Designing a minibinder against a TNase-like domain-containing protein

The target is a TNase-like domain-containing protein.

Target sequence: MKELYIYRVKSVHKVVDGDTIDVDIDLGFDISVTKRVRLAGIDTPESRTKNKYEKKLGLESKEWLKKQLEGVKSILIKTELPNSTEKYGRILGWLYINDDPKSVNDHMIEQGYAWFYMGDTKVKDFDLLENRRKNQ

Starting minibinder: MDLSKFTPRQQRAFRRGVRQGRAYLRAGEYDLAIVVAEFGVASSLPRRLRAAFRAMLRYFRYRKRLARAAQ

This is the structural model for those sequences.
Amino acid sequence: MKELYIYRVKSVHKVVDGDTIDVDIDLGFDISVTKRVRLAGIDTPESRTKNKYEKKLGLESKEWLKKQLEGVKSILIKTELPNSTEKYGRILGWLYINDDPKSVNDHMIEQGYAWFYMGDTKVKDFDLLENRRKNQ
Amino acid sequence: MDLSKFTPRQQRAFRRGVRQGRAYLRAGEYDLAIVVAEFGVASSLPRRLRAAFRAMLRYFRYRKRLARAAQ
């Protein structure tokens, strides 16, 4: 079993995209670090694309995520490595809010704001996301 | 299934999808397990791998029905 590390989020600087946020992580002792976090296991439509349909869905995923983080009691990030980064310096993790045992990552898949990420050459299936939203 | 005829990228995507779908099933997350299988069916993976996800989808839906009937 891989060991997971859990970090408390002190504050959210911004929601960069539907699967990416900038946060201050509380290390205790009045120490914090600013990190960009990539939500593990998901992919969202691109919000900065020329494709208007994809851009619309990407902005909706981003807005949904922003709303989930407003007014929350607590935010936790679970990751396999405390200082591990993707090549571009991001933390890869699962986001948990309040007392909900299900990650925001999993909620996004379930509610149609993210695809499950398999690391494949998937053709983007926008209808899958919209159909998921309808069948809530 | 013998995965040697598929590219390493295809093999990794397939194994990840199977592992995650089974993990959701073990956790009692039937809807998420079904989503994973549906994603695999709709993916750009080769026909034989998509067929395996189709079989998983039928099985996960069956397991969801059993769980509902036990309540």

All structures and binding effects described here are computed predictions, and none has been measured.

1. Y24T changes a tyrosine in the binder's first helix that hydrogen-bonds to target Asp106 and rests against it. The mutation is predicted to be damaging, so the starting design remains the baseline. The variant cannot be placed reliably on the target. Threonine keeps a hydroxyl, but probably holds it too close to the backbone to reach the aspartate.

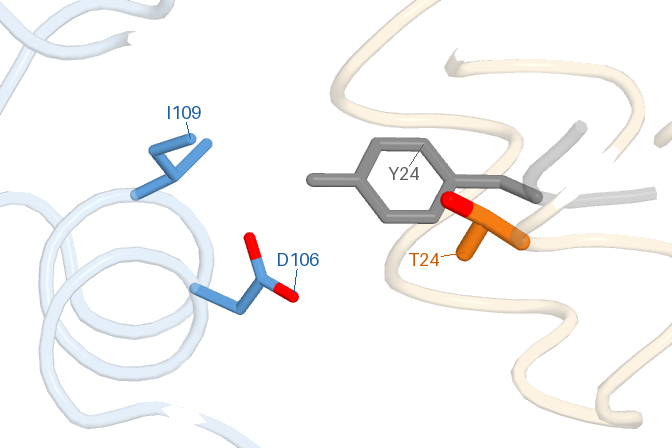
Y24T beside target Asp106 and Ile109, with the old side chain in gray, the new one in orange and target residues in blue. Only one of the repeated predictions is pictured each time, with dashes for its possible hydrogen bonds; only those that persist from model to model count as bonds in the text.

2. V35L enlarges a valine in the binder's second helix that sits against target Ile109 and Arg132. Predicted binding is about the same, and the baseline stays. Leucine keeps both partners, while binder Phe39 loses its contact with target Met118. The site seems to have room for a somewhat larger aliphatic group.

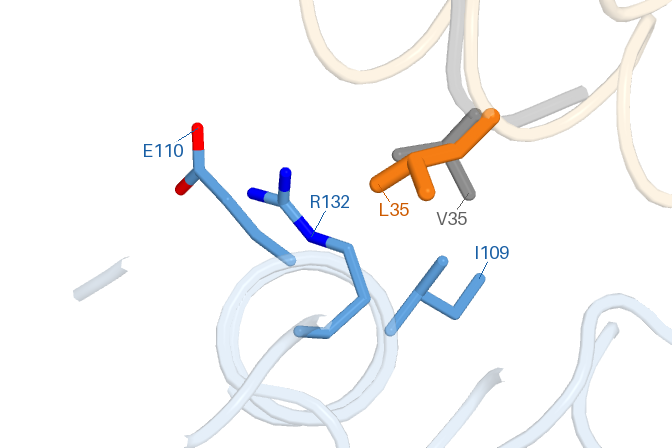
V35L with target Ile109, Glu110 and Arg132.

3. Q20W replaces a first-helix glutamine that leans on target Phe116. This is predicted to be tolerated, without a gain, and is not kept. Tryptophan holds on to Phe116 and also reaches target Gly41 and Trp94, and binder Asp31 is no longer close to the like charge of target Glu110. The contacts do not explain why these apparent benefits bring no advantage.

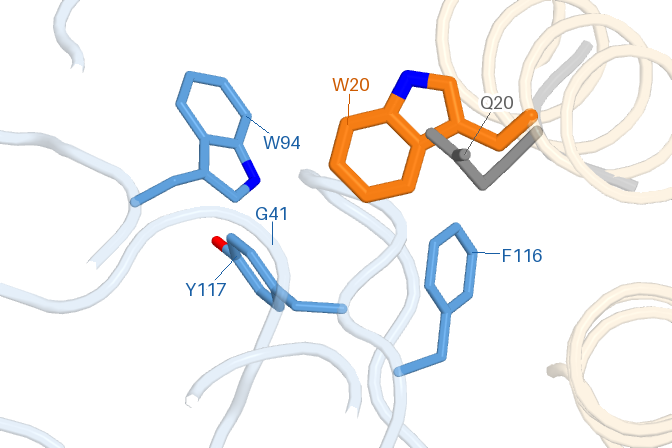
Q20W among target Gly41, Trp94, Phe116 and Tyr117.

4. R12T+F53L alters binder Arg12 in the first helix, which has no consistent target partner, and Phe53 in the third, which only grazes target Met118. The pair is predicted to bind more weakly and is dropped. No dependable bound arrangement emerges. The sparse original contacts do not account for this, though either residue might help support the binder's own fold.

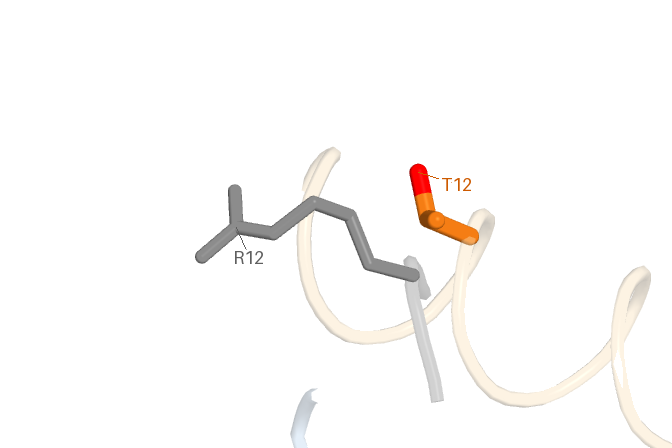
The R12T site, with no target residue near enough to be drawn.

5. V35D+L45N changes the valine lying against target Ile109 and Arg132, along with a binder loop leucine that brushes target Met118. The combination is predicted to be damaging and is set aside. Its position on the target is uncertain. Burying a carboxylate beside Ile109 is a plausible cost, even with an arginine nearby, but the two mutations are not tested separately.

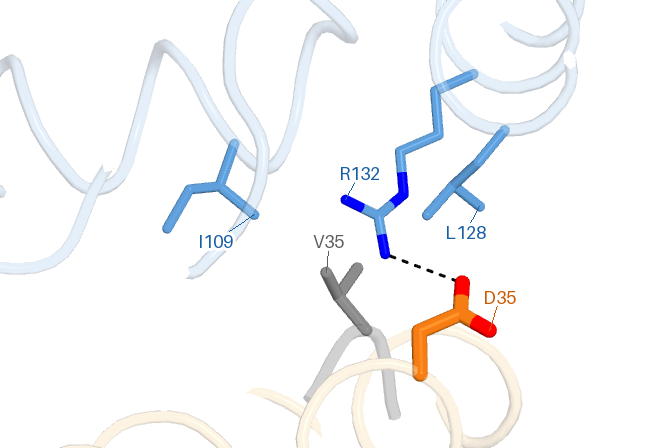
V35D with target Ile109, Leu128 and Arg132.

6. E29W replaces a glutamate in the loop between the binder's first two helices, where it forms a salt bridge with target Lys102 but also lies near the negative charge of target Glu110. The variant is predicted to bind far more tightly and becomes the baseline. Trp29 lies against target Pro101 and Lys102, and binder Leu32 gains a contact with Lys102 too. The proline ring and the lysine's hydrocarbon stem probably offer the indole a surface worth more than an exposed salt bridge, and relief of the charge repulsion may help.

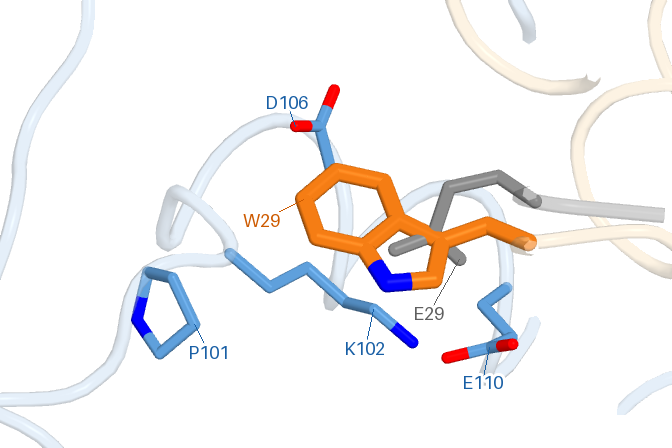
E29W with target Pro101, Lys102, Asp106 and Glu110.

7. V36M lengthens a second-helix valine that touches target Phe116. Against the new baseline the predicted effect is neutral, so valine stays. Methionine meets the same ring, while binder Phe39 trades target Met118 for Trp115 and Leu128. The packing appears to rearrange without improving.

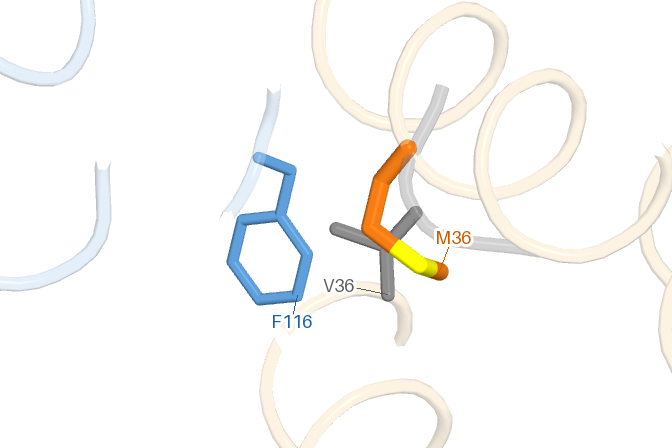
V36M next to target Phe116.

8. W29R puts arginine in place of the loop tryptophan covering target Pro101 and Lys102. This is predicted to be severely damaging, and Trp29 is retained. The variant has no well-defined binding mode. It presumably suffers from losing the broad ring, and perhaps from bringing a positive charge close to Lys102.

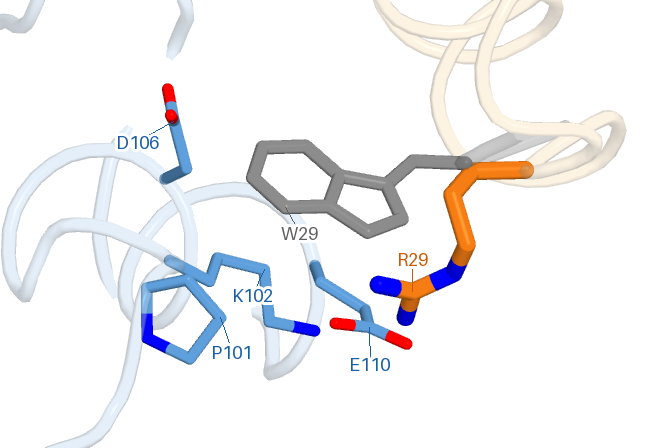
W29R with target Pro101, Lys102, Asp106 and Glu110.

9. V36L returns to the binder valine that contacts target Phe116. Leucine is predicted to be tolerated, leaving the baseline unchanged. It still touches Phe116, and binder Phe39 gives up target Met118 while gaining Ile109, Trp115 and Leu128. Together with trial 7, this suggests that several medium-sized hydrophobic side chains serve equally well here.

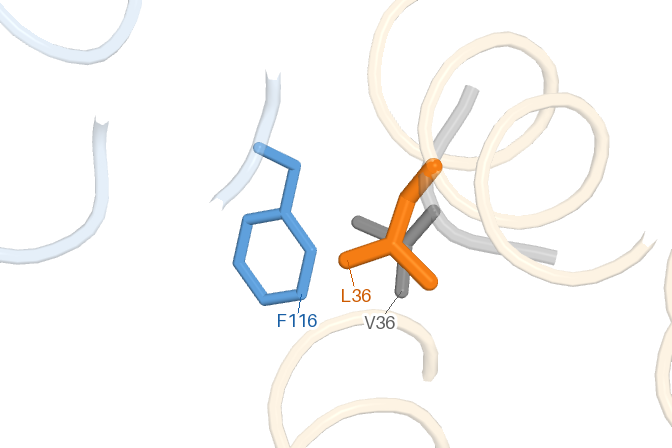
V36L next to target Phe116.

10. Y24R+L32E changes the tyrosine hydrogen-bonded to target Asp106 and a second-helix leucine nestled among target Lys102, Asp106, Ile109 and Glu110. Much weaker binding is predicted, and neither mutation is kept. No trustworthy complex is obtained. Glutamate would put a negative charge between two target acids and remove nonpolar packing, but the loss of the tyrosine could matter as much.

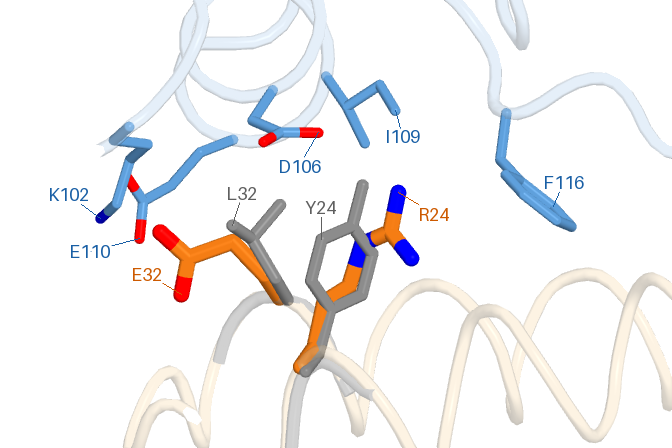
Y24R+L32E laid onto the earlier design's pose, with target Lys102, Asp106, Ile109, Glu110 and Phe116.

11. E38D shortens a second-helix glutamate that forms a salt bridge with target Arg132. The change is predicted to be tolerated but is not adopted. Aspartate makes no lasting target contact, which suggests that the bridge contributes little, as is common for ion pairs exposed to water.

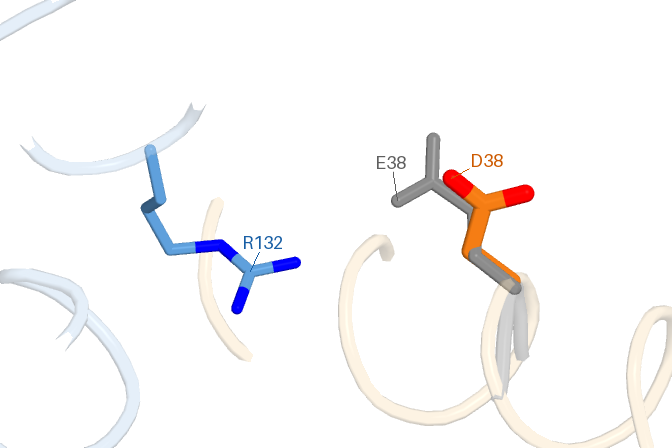
E38D with target Arg132.

12. R9E+W29Q reverses the charge of a first-helix arginine, which in the baseline touches and forms a salt bridge with target Asp120, and replaces the tryptophan on target Pro101 and Lys102. The pair is predicted to be highly damaging and is discarded. Binder Glu9 still touches Asp120, now acid against acid, while Gln29 hardly reaches Lys102. Both changes look unfavorable, and their shares cannot be separated.

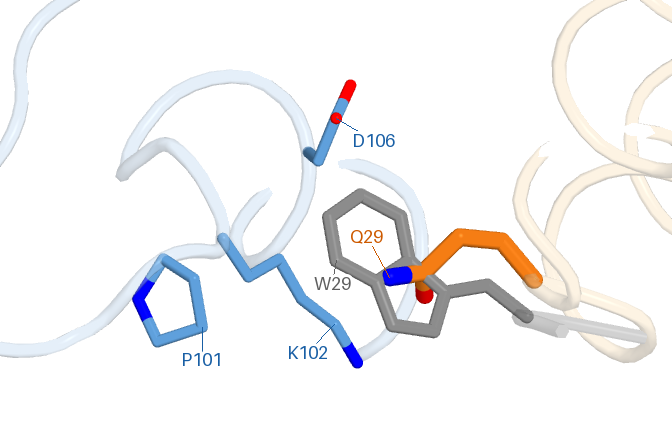
W29Q with target Pro101, Lys102 and Asp106.

13. W29N exchanges that same tryptophan, with its contacts to target Pro101 and Lys102, for a small amide. The variant is predicted to bind far more weakly, so the baseline holds. Asn29 hydrogen-bonds to target Glu110, but binder Leu32 loses target Lys102 and binder Val35 loses target Ile109. Binder Ala13 picks up target Asp120. The new contacts apparently cannot replace the ring's packing, which may also help seat the second helix.

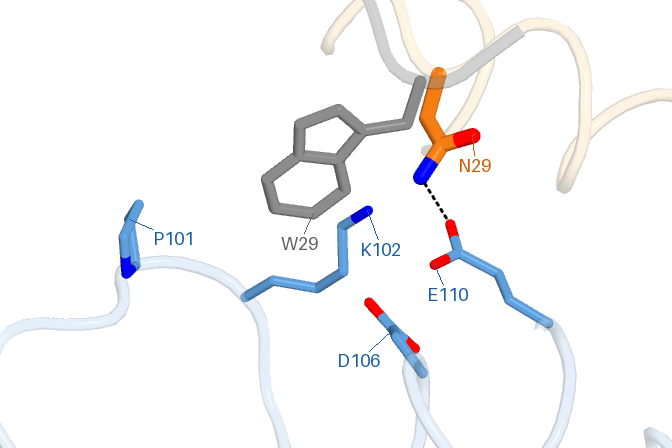
W29N with target Pro101, Lys102, Asp106 and Glu110.

14. D31E+F39L alters two residues of the binder's second helix: Asp31, near the like charge of target Glu110, and Phe39, which in the baseline contacts target Phe116, Met118 and Thr121. Together they are predicted to be damaging and are not carried forward. Glu31 has no stable partner, and Leu39 touches target Phe116 and Val123. Losing the aromatic ring is a likely cause, although this trial does not isolate it.

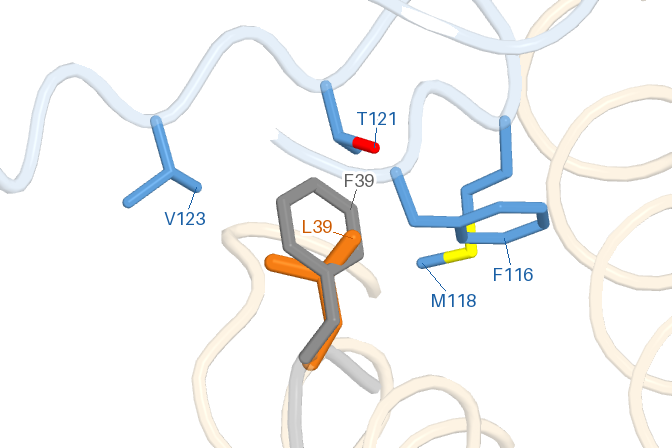
F39L with target Phe116, Met118, Thr121 and Val123.

15. Y24M removes the ring and hydroxyl with which the binder engages target Asp106. Binding is predicted to be much weaker, and tyrosine stays. Methionine only skims Asp106, and contacts shift elsewhere. Binder Arg9 loses its salt bridge to target Asp120, which binder Ala13 now touches; binder Val35 leaves target Ile109; and binder Phe39 moves from target Met118 to Trp115 and Leu128. Taken with trial 1, this suggests that the position needs both reach and a hydrogen-bonding tip.

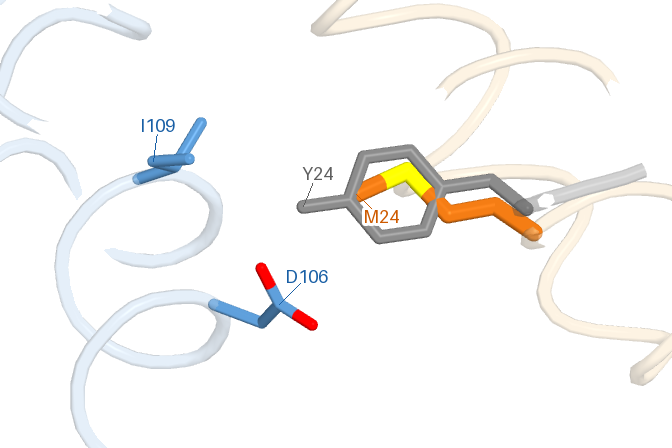
Y24M with target Asp106 and Ile109.

16. L45E places a charge on a loop leucine that rests on target Met118 in the baseline. Predicted binding is essentially unchanged, and leucine is kept. Glutamate finds no regular partner, but binder Arg16 gains target Phe116 and binder Phe39 gains target Trp115 and Leu128, possibly in compensation. This tolerance hints that V35D is the more harmful half of trial 5.

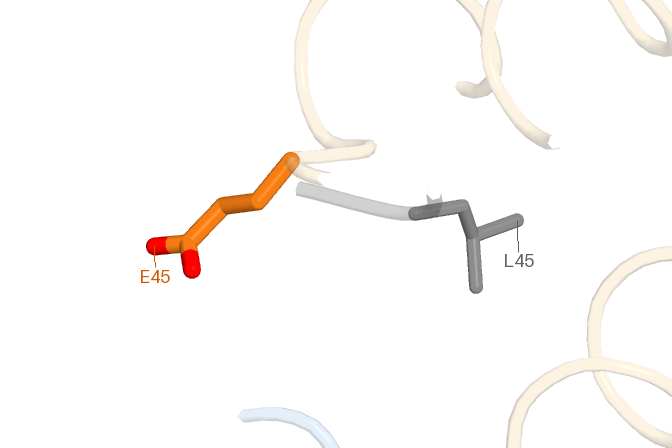
L45E with the old binder laid onto the new pose and no target residue near enough to be drawn.

17. V35P substitutes proline for the second-helix valine against target Ile109 and Arg132. It is predicted to be damaging and is rejected. Proline keeps only the Arg132 contact. Lost hydrophobic packing is a likely reason, and proline, which lacks a backbone amide hydrogen, may also distort the helix.

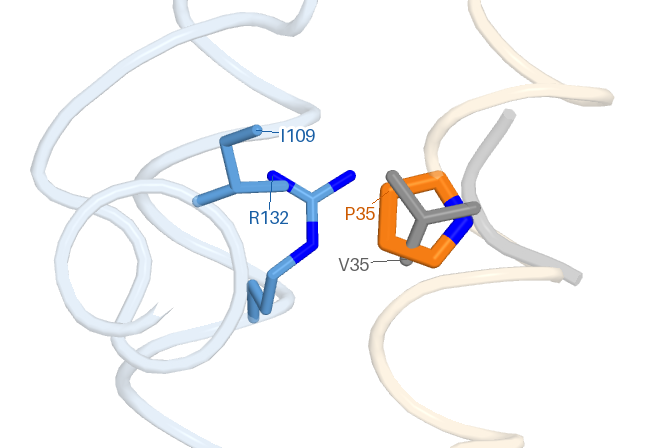
V35P with target Ile109 and Arg132.

18. S43M extends a binder loop serine that lies just within reach of target Met118. The mutation is predicted to be neutral, so the baseline stands. Methionine contacts target Met118, Thr121 and Val123, and binder Phe39 adds target Trp115. The extra contacts leave the result unexplained, though the cost of ordering a flexible side chain may offset them.

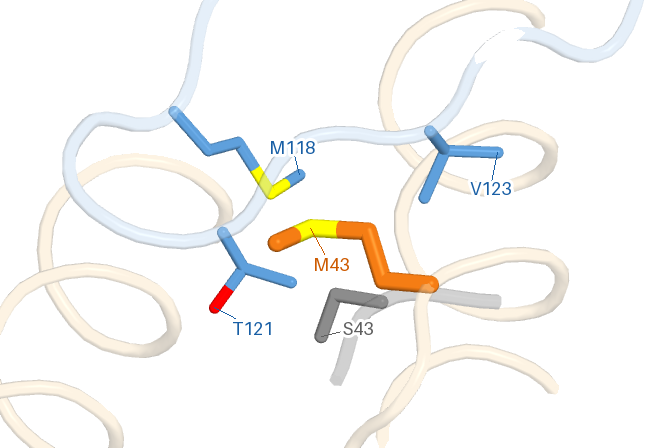
S43M with target Met118, Thr121 and Val123.

19. V35I+S44K changes the valine on target Ile109 and Arg132 and a loop serine that grazes target Thr121. The pair is predicted to be advantageous and becomes the baseline. Binder Ile35 keeps both partners, while Lys44 still makes only glancing contact with Thr121. Isoleucine may fill the site better while keeping the beta-branching that leucine lacks, or lysine may help through its charge. Neither is tested alone, so the credit belongs to the pair.

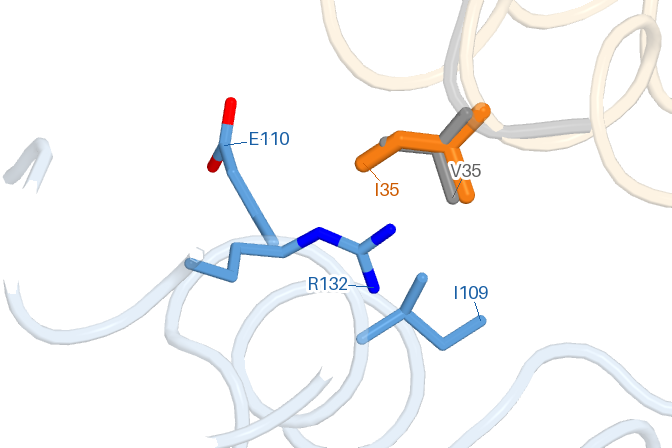
V35I with target Ile109, Glu110 and Arg132.

The best design overall carries E29W+V35I+S44K. It is predicted to bind far more tightly than the starting design, and its interface is modelled with confidence.

Final sequence: MDLSKFTPRQQRAFRRGVRQGRAYLRAGWYDLAIIVAEFGVASKLPRRLRAAFRAMLRYFRYRKRLARAAQ

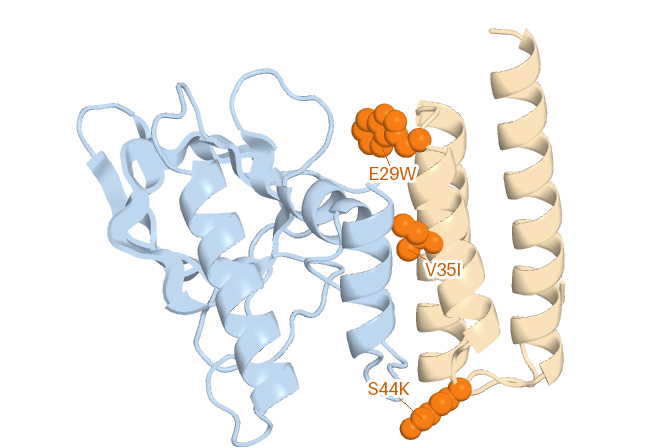
The whole final complex, with the target in pale blue, the binder in pale orange and the side chains of E29W+V35I+S44K as orange spheres.

The predictions favor a binder that fits closely against the target's stretch from Pro101 to Glu110. The clearest preferences are tryptophan at binder position 29, covering target Pro101 and Lys102, and tyrosine at 24, hydrogen-bonded to target Asp106. Binder Leu32 sits in the middle of this patch and appears worth keeping, though it is only changed as part of a pair. Position 35 suits an aliphatic side chain against target Ile109 and Arg132, with isoleucine, accompanied by Lys44, faring best.

A second patch, around target Phe116 and Met118, takes valine, leucine or methionine at binder position 36 and probably prefers phenylalanine at 39. Binder positions 20, 38, 43 and 45 each accept the single mutation tried there, but added contacts at 20 and 43 bring no predicted gain.

The predictions argue against polar or charged replacements for binder Trp29, threonine or methionine at 24, and proline at 35. Evidence from paired mutations, which is less certain, also discourages acidic residues at 9, 32 and 35, and changing Arg12 and Phe53 together.